The target is an AraC-type arabinose-binding/dimerisation domain-containing protein from an unclassified Blautia.

Target sequence: MLVSEMNGIRPVDAGRQDCHDLHSWGPGVRQCYIIHYIISGKGTFTCGKKTYTLTAGQSFLICPEQVVQYAPDENEPWEYVWVDFVGEQCRQILARSVLNPQQPAAPPLRQERLLPYFERLCQMELYRRNSQEAVGVLLALLGVYQDLAEPQREERKKEDPRIMERWL

Starting minibinder: MLPRDEREMERFAREAERRLRAYGLLSDEEPTSDVQFRPDSGIYEVRLRQGDREVVYQGLPPA

Nobody measured binding here; all structures and outcomes came from computational prediction.

## Mutant 1

The binder changes were L to F at position 20, P to V at 39 and S to A at 41. Helical L20 had grazed target V29, while in a loop P39 grazed target L126 and S41 rested against target D13.

For binding, the combination was predicted to be detrimental, and it was dropped. F20 packed against target G28 and V29, but V39 had no steady contact and A41 hardly reached target D13. Binder R38 lost its salt bridge to that aspartate, and binder Y23 stopped packing against target E65. These losses may have outweighed the added packing.

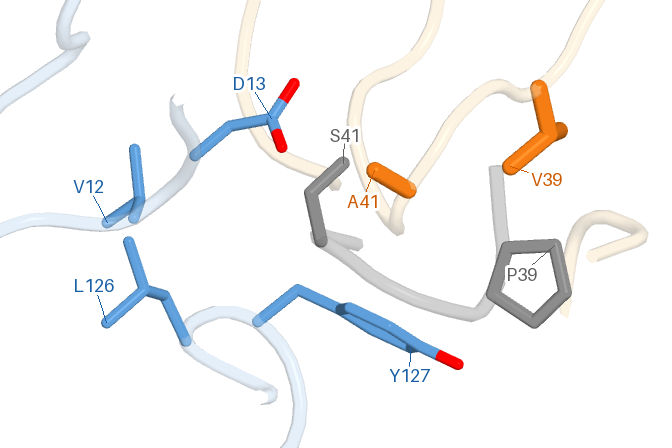
S to A at 41 and P to V at 39 near target V12, D13 and L126, with old side chains gray, new ones orange and target residues blue. Each close-up shows one of several predicted models, with close polar atoms joined by dashes; the description keeps to bonds found in a majority of the models.

## Mutant 2

This one changed L to G at position 20 and L to D at 25. The first leucine had brushed target V29; the second, in a loop, packed against target V67.

Predicted binding worsened sharply, and no reliable pose emerged. Glycine can destabilize a helix and aspartate is a poor partner for valine, so either could have been responsible.

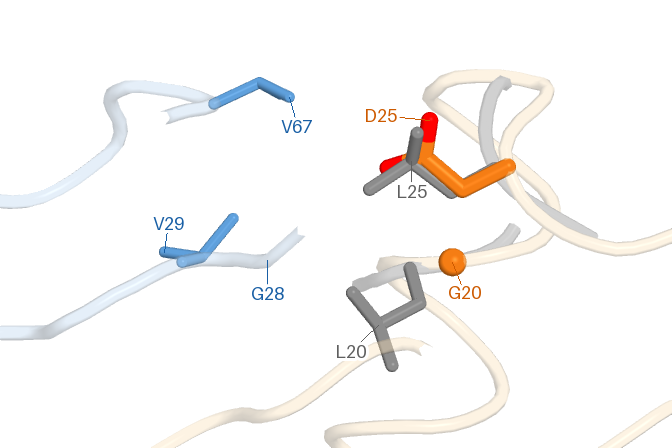
L to D at 25 and L to G at 20, overlaid on the starting pose beside target V29 and V67.

## Mutant 3

The change was V to L at position 56, in the binder's third strand. V56 had packed against target W25 and formed backbone hydrogen bonds with target P27 and V29.

This mutant was predicted to bind more tightly and became the current lead. L56 kept those contacts, and binder E45 gained a hydrogen bond to target W25. The longer hydrophobic side chain probably fitted the tryptophan better without disturbing the strand pairing.

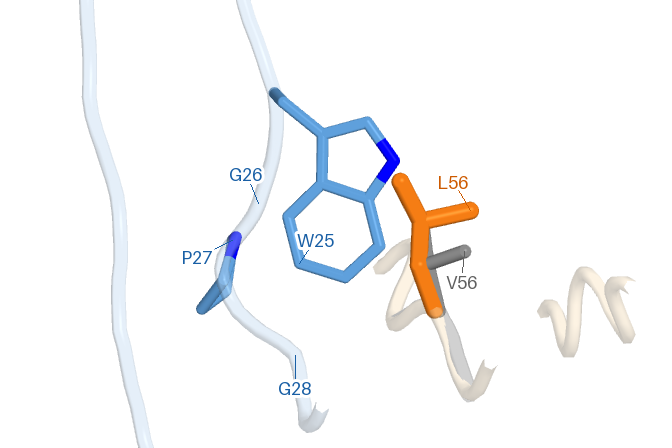
V to L at 56 beside target W25, G26 and P27.

## Mutant 4

Next came R to Q at position 38, in the first strand. The arginine had formed a salt bridge with target D13 but also sat near the positive target R30.

The modelled complex was about equally stable, so R38 stayed. Q38 only brushed target D13. Losing an attraction and a repulsion together may have evened out.

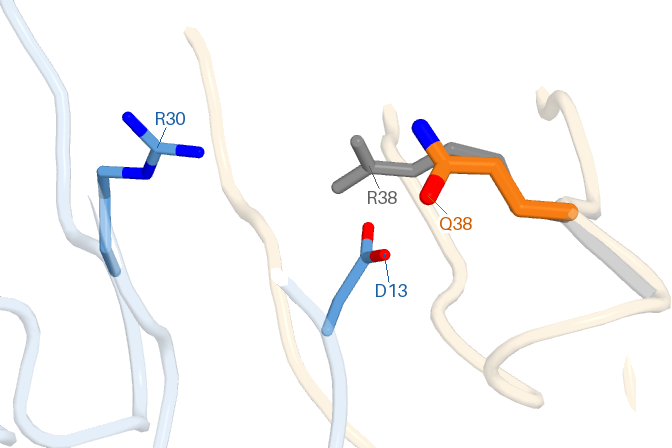
R to Q at 38 with target D13 and R30.

## Mutant 5

This mutant combined R to K at position 38 with I to L at 43. R38 had paired with target D13, and I43, in the second strand, packed against target V12.

The pair appeared to leave predicted affinity higher, and both changes entered the current lead. K38 kept the salt bridge without the close approach to target R30, and L43 still packed against target V12. Less repulsion or a better hydrophobic fit could explain the gain.

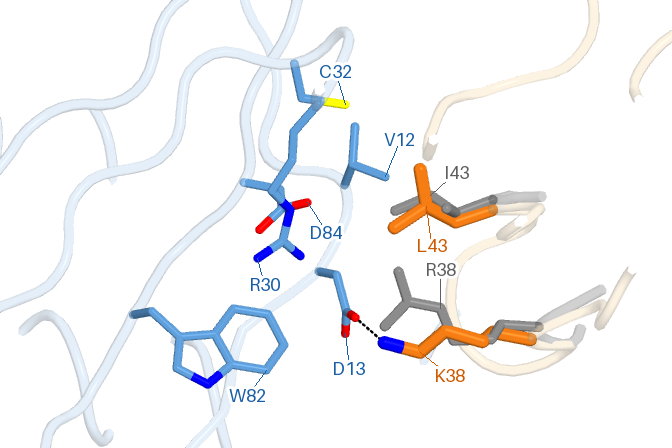
I to L at 43 and R to K at 38 near target V12, D13, R30 and C32.

## Mutant 6

The changes were Y to H at position 23, K to D at 38 and L to F at 60. Helical Y23 had packed against target V29 and E65 and hydrogen-bonded to target Q31 and E65. K38 held the salt bridge, and loop residue L60 lay against target V12 and V86.

The set was predicted to be beneficial, and all three were carried forward. H23 lost the bond to target Q31 but added packing against target V67. F60 added target C32 and a backbone hydrogen bond to target Q31. Binder L20 and L43 now packed against target V29 and C32, respectively. D38 put a negative charge beside target D13, so the broader packing plausibly paid for that, though no change was tested alone.

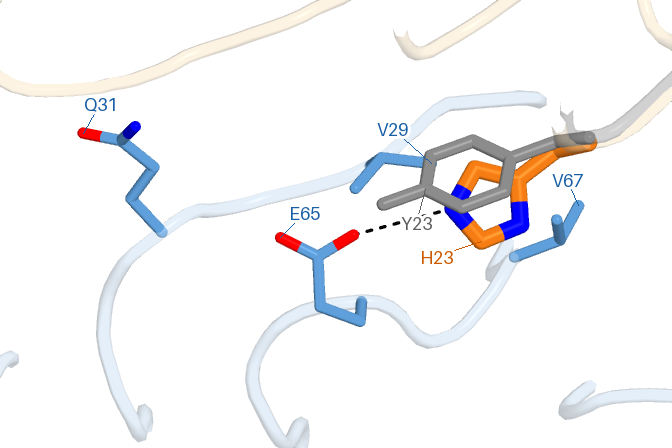
Y to H at 23 among target V29, Q31, E65 and V67.

## Mutant 7

The change was S to I at position 33, a first-strand site with no steady target contact.

Computed binding worsened, and serine stayed. I33 made no steady contact either, so the interface contacts did not explain the result.

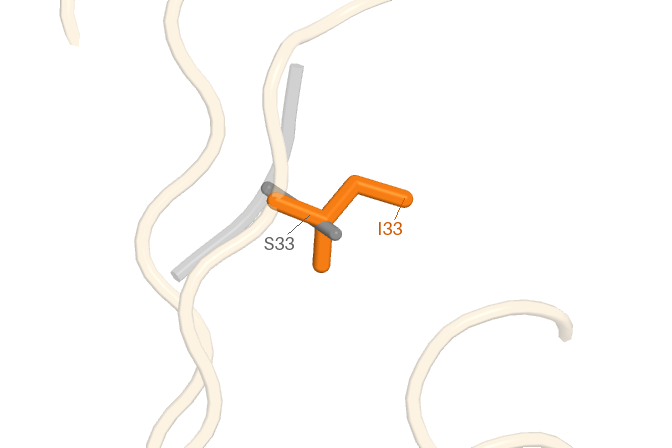
S to I at 33, with no target residue close enough to draw.

## Mutant 8

This one changed L to S at position 20, L to Q at 56 and F to W at 60. The old residues had packed against target V29, target W25, and the target's V12/C32/V86 patch, respectively.

The mutant was predicted to bind less tightly than the current lead and was discarded. S20 lost its contact, while Q56 kept the packing and strand pairing and added a hydrogen bond to the backbone of target G26. W60 traded packing against target V12 for Q31. Binder Y57 gained a bond to target E65, and binder D40 lost one to target R129. The new polar contacts apparently did not make up for the lost hydrophobic ones.

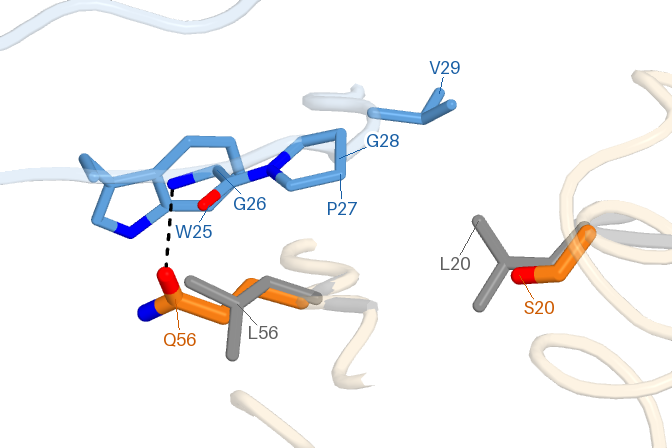
L to Q at 56 and L to S at 20 near target W25, G26 and V29.

## Mutant 9

The change was D to N at position 40, a loop residue whose backbone hydrogen-bonded to target R129.

The predicted complex was about as stable as before, and D40 was retained. N40 made the same bond, which presumably did not need a charged side chain.

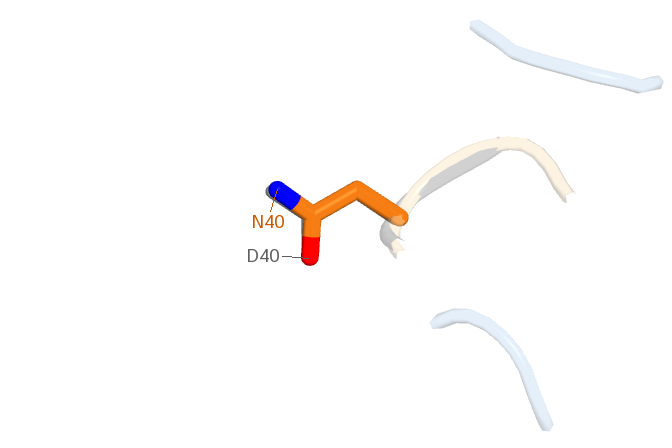
D to N at 40, with no target residue near enough to show.

## Mutant 10

Here it was F to Y at position 60. The phenylalanine had packed against target V12, C32 and V86.

That seemed to leave computed affinity much lower, so F60 stayed. Y60 kept its backbone bond to target Q31 but lost all that packing. Binder L43 also left target C32, and binder D40 lost its bond to target R129. The hydroxyl was probably hard to accommodate in this nonpolar patch.

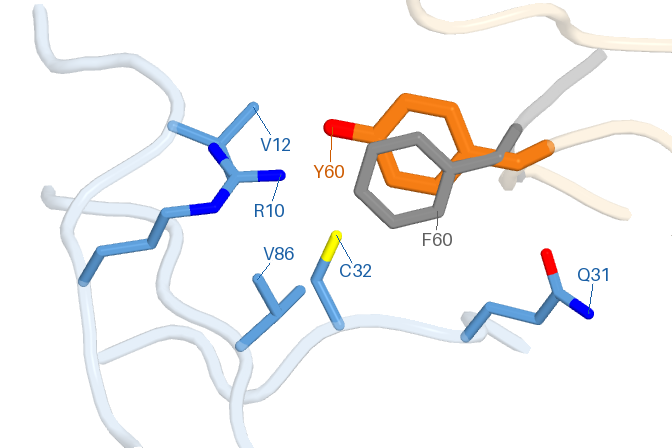
F to Y at 60 among target V12, Q31, C32 and V86.

## Mutant 11

The changes were E to F at position 15 and E to M at 54. Helical E15 had no steady contact, and third-strand E54 just grazed target P27.

The pair was predicted to be neutral and was not kept. Neither new side chain engaged the target any further, and contacts elsewhere showed both gains and losses. These sites seemed too peripheral for extra hydrophobicity to help.

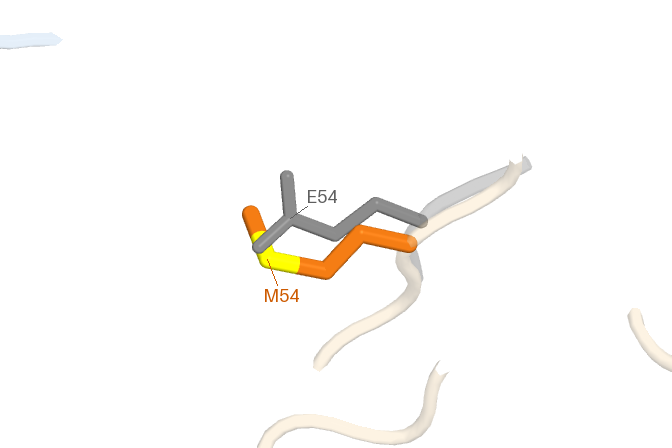
E to M at 54, with no target residue within drawing range.

## Mutant 12

This mutant changed L to Q at position 20, L to F at 56 and Q to H at 58. L20 and L56 had packed against target V29 and W25, respectively. Q58 had made backbone bonds with target V29 and Q31, and both packed against and hydrogen-bonded to target R30.

Modelled binding worsened greatly, with no trustworthy pose, and the current lead stood. Altering two strand-pairing residues may have upset the docking, but this mutant alone could not assign blame.

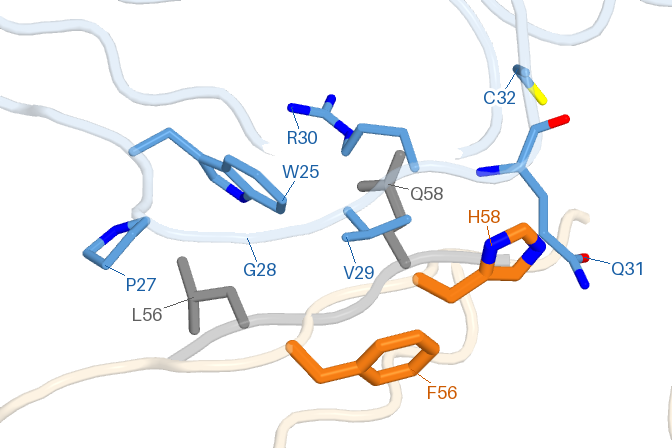
Q to H at 58 and L to F at 56, overlaid on the current lead's pose beside target W25, V29, R30 and Q31.

## Mutant 13

E to F at position 15 was now tried alone, replacing a glutamate with no steady target contact.

It was predicted to bind about as tightly as the current lead and was left out. F15 merely brushed target Q31, probably too little to matter. Some contacts slipped, including binder F60 against target V86, without evident cost.

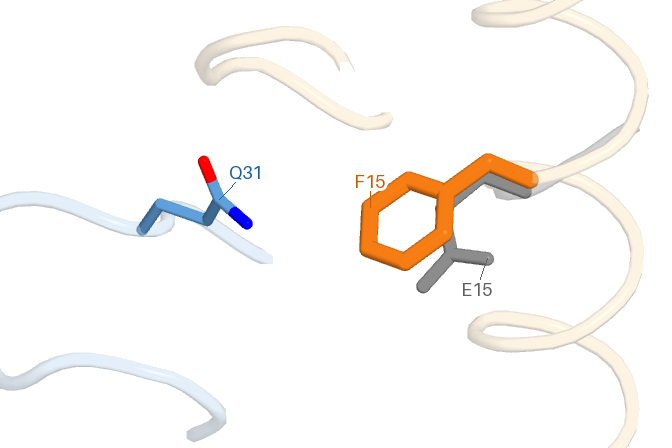
E to F at 15 near target Q31.

## Mutant 14

The change was D to N at position 38, where the aspartate had sat near the like-charged target D13.

The complex was computed to be about equally stable, so D38 remained. N38 only grazed target D13, and binder F60 lost its backbone bond to target Q31. Together with mutant 4, this suggested that charge here mattered little overall.

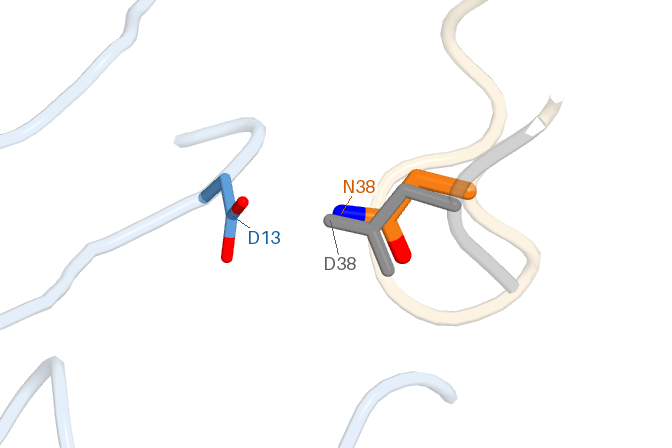
D to N at 38 beside target D13.

## Mutant 15

This time L to F at position 56 came alone. The leucine had packed against target W25, its backbone paired with target P27 and V29.

Predicted affinity ended up far lower, and L56 stayed. The binder adopted a different pose, with F56 against target V29 and Q31 and its backbone pairing gone. The ring was probably too bulky for the original site, which might also account for mutant 12.

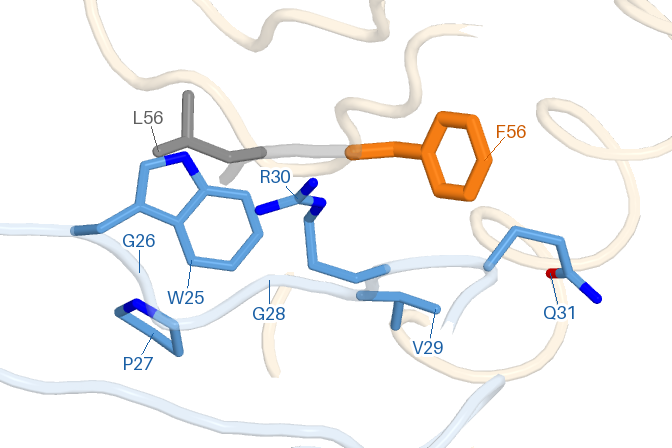
L to F at 56 with target W25, P27, V29 and Q31.

## Mutant 16

The changes were D to E at position 40, E to F at 54 and G to H at 59. D40 had bonded to target R129 through its backbone, while third-strand E54 and G59 grazed target P27 and Q31, respectively.

The trio was predicted to be strongly detrimental and was dropped. E40 had no steady contact, F54 brushed target G26 and P27, H59 packed against target Q31, and binder L43 left target C32. Similar losses at 40 and 43 had been tolerated in mutants 11 and 13, so backbone strain from replacing glycine was a possible, untested explanation.

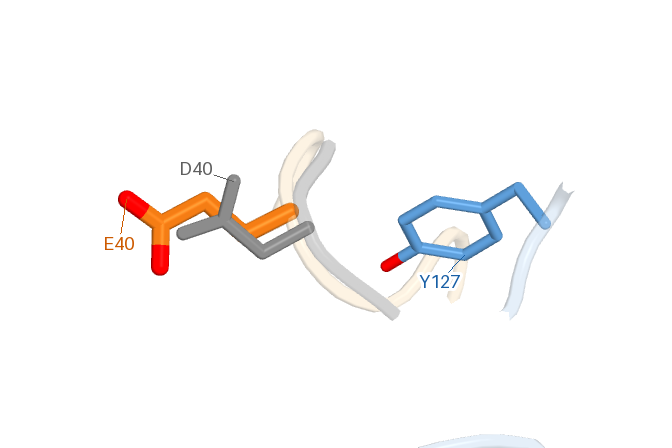
D to E at 40 near target Y127.

## What the predictions favored

The best design was mutant 6, with predicted binding far better than the start and a confidently modelled interface. It carried H23, D38, L43, L56 and F60.

Final sequence: MLPRDEREMERFAREAERRLRAHGLLSDEEPTSDVQFDPDSGLYEVRLRQGDREVLYQGFPPA

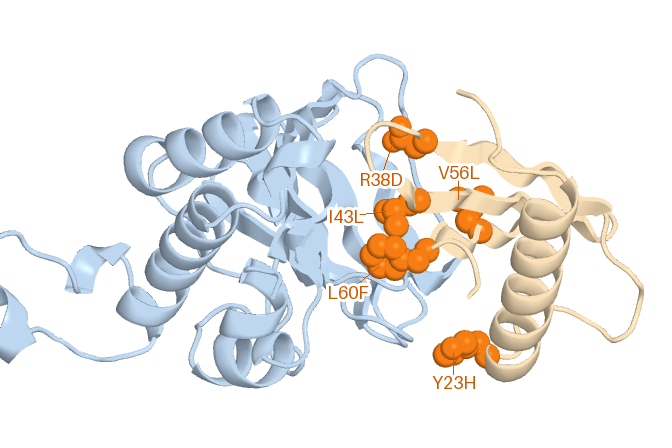
The final complex, with the target pale blue, the binder pale orange and side chains that differ from the start as orange spheres.

The predictions favored a binder strand paired with target P27, V29 and Q31 through positions 56 and 58, with Y57 against target V29 and Q31 and Q58 against target R30. Position 56 did best with leucine beside target W25. On the target's V12/C32/V86 patch, the preferred arrangement was a nonpolar phenylalanine at 60 supported by leucine at 43. Binder L20, H23 and L25 covered target V29 and V67, while binder R19 and H23 supplied polar partners for target E65.

Charge at binder positions 38 and 40 looked optional, and hydrophobic residues at 15 and 54 brought no predicted gain. The clearest changes to avoid were phenylalanine at 56, tyrosine at 60 and isoleucine at 33. Replacing L20, L25, Q58 or G59 also looked risky, though those were only tested in combinations.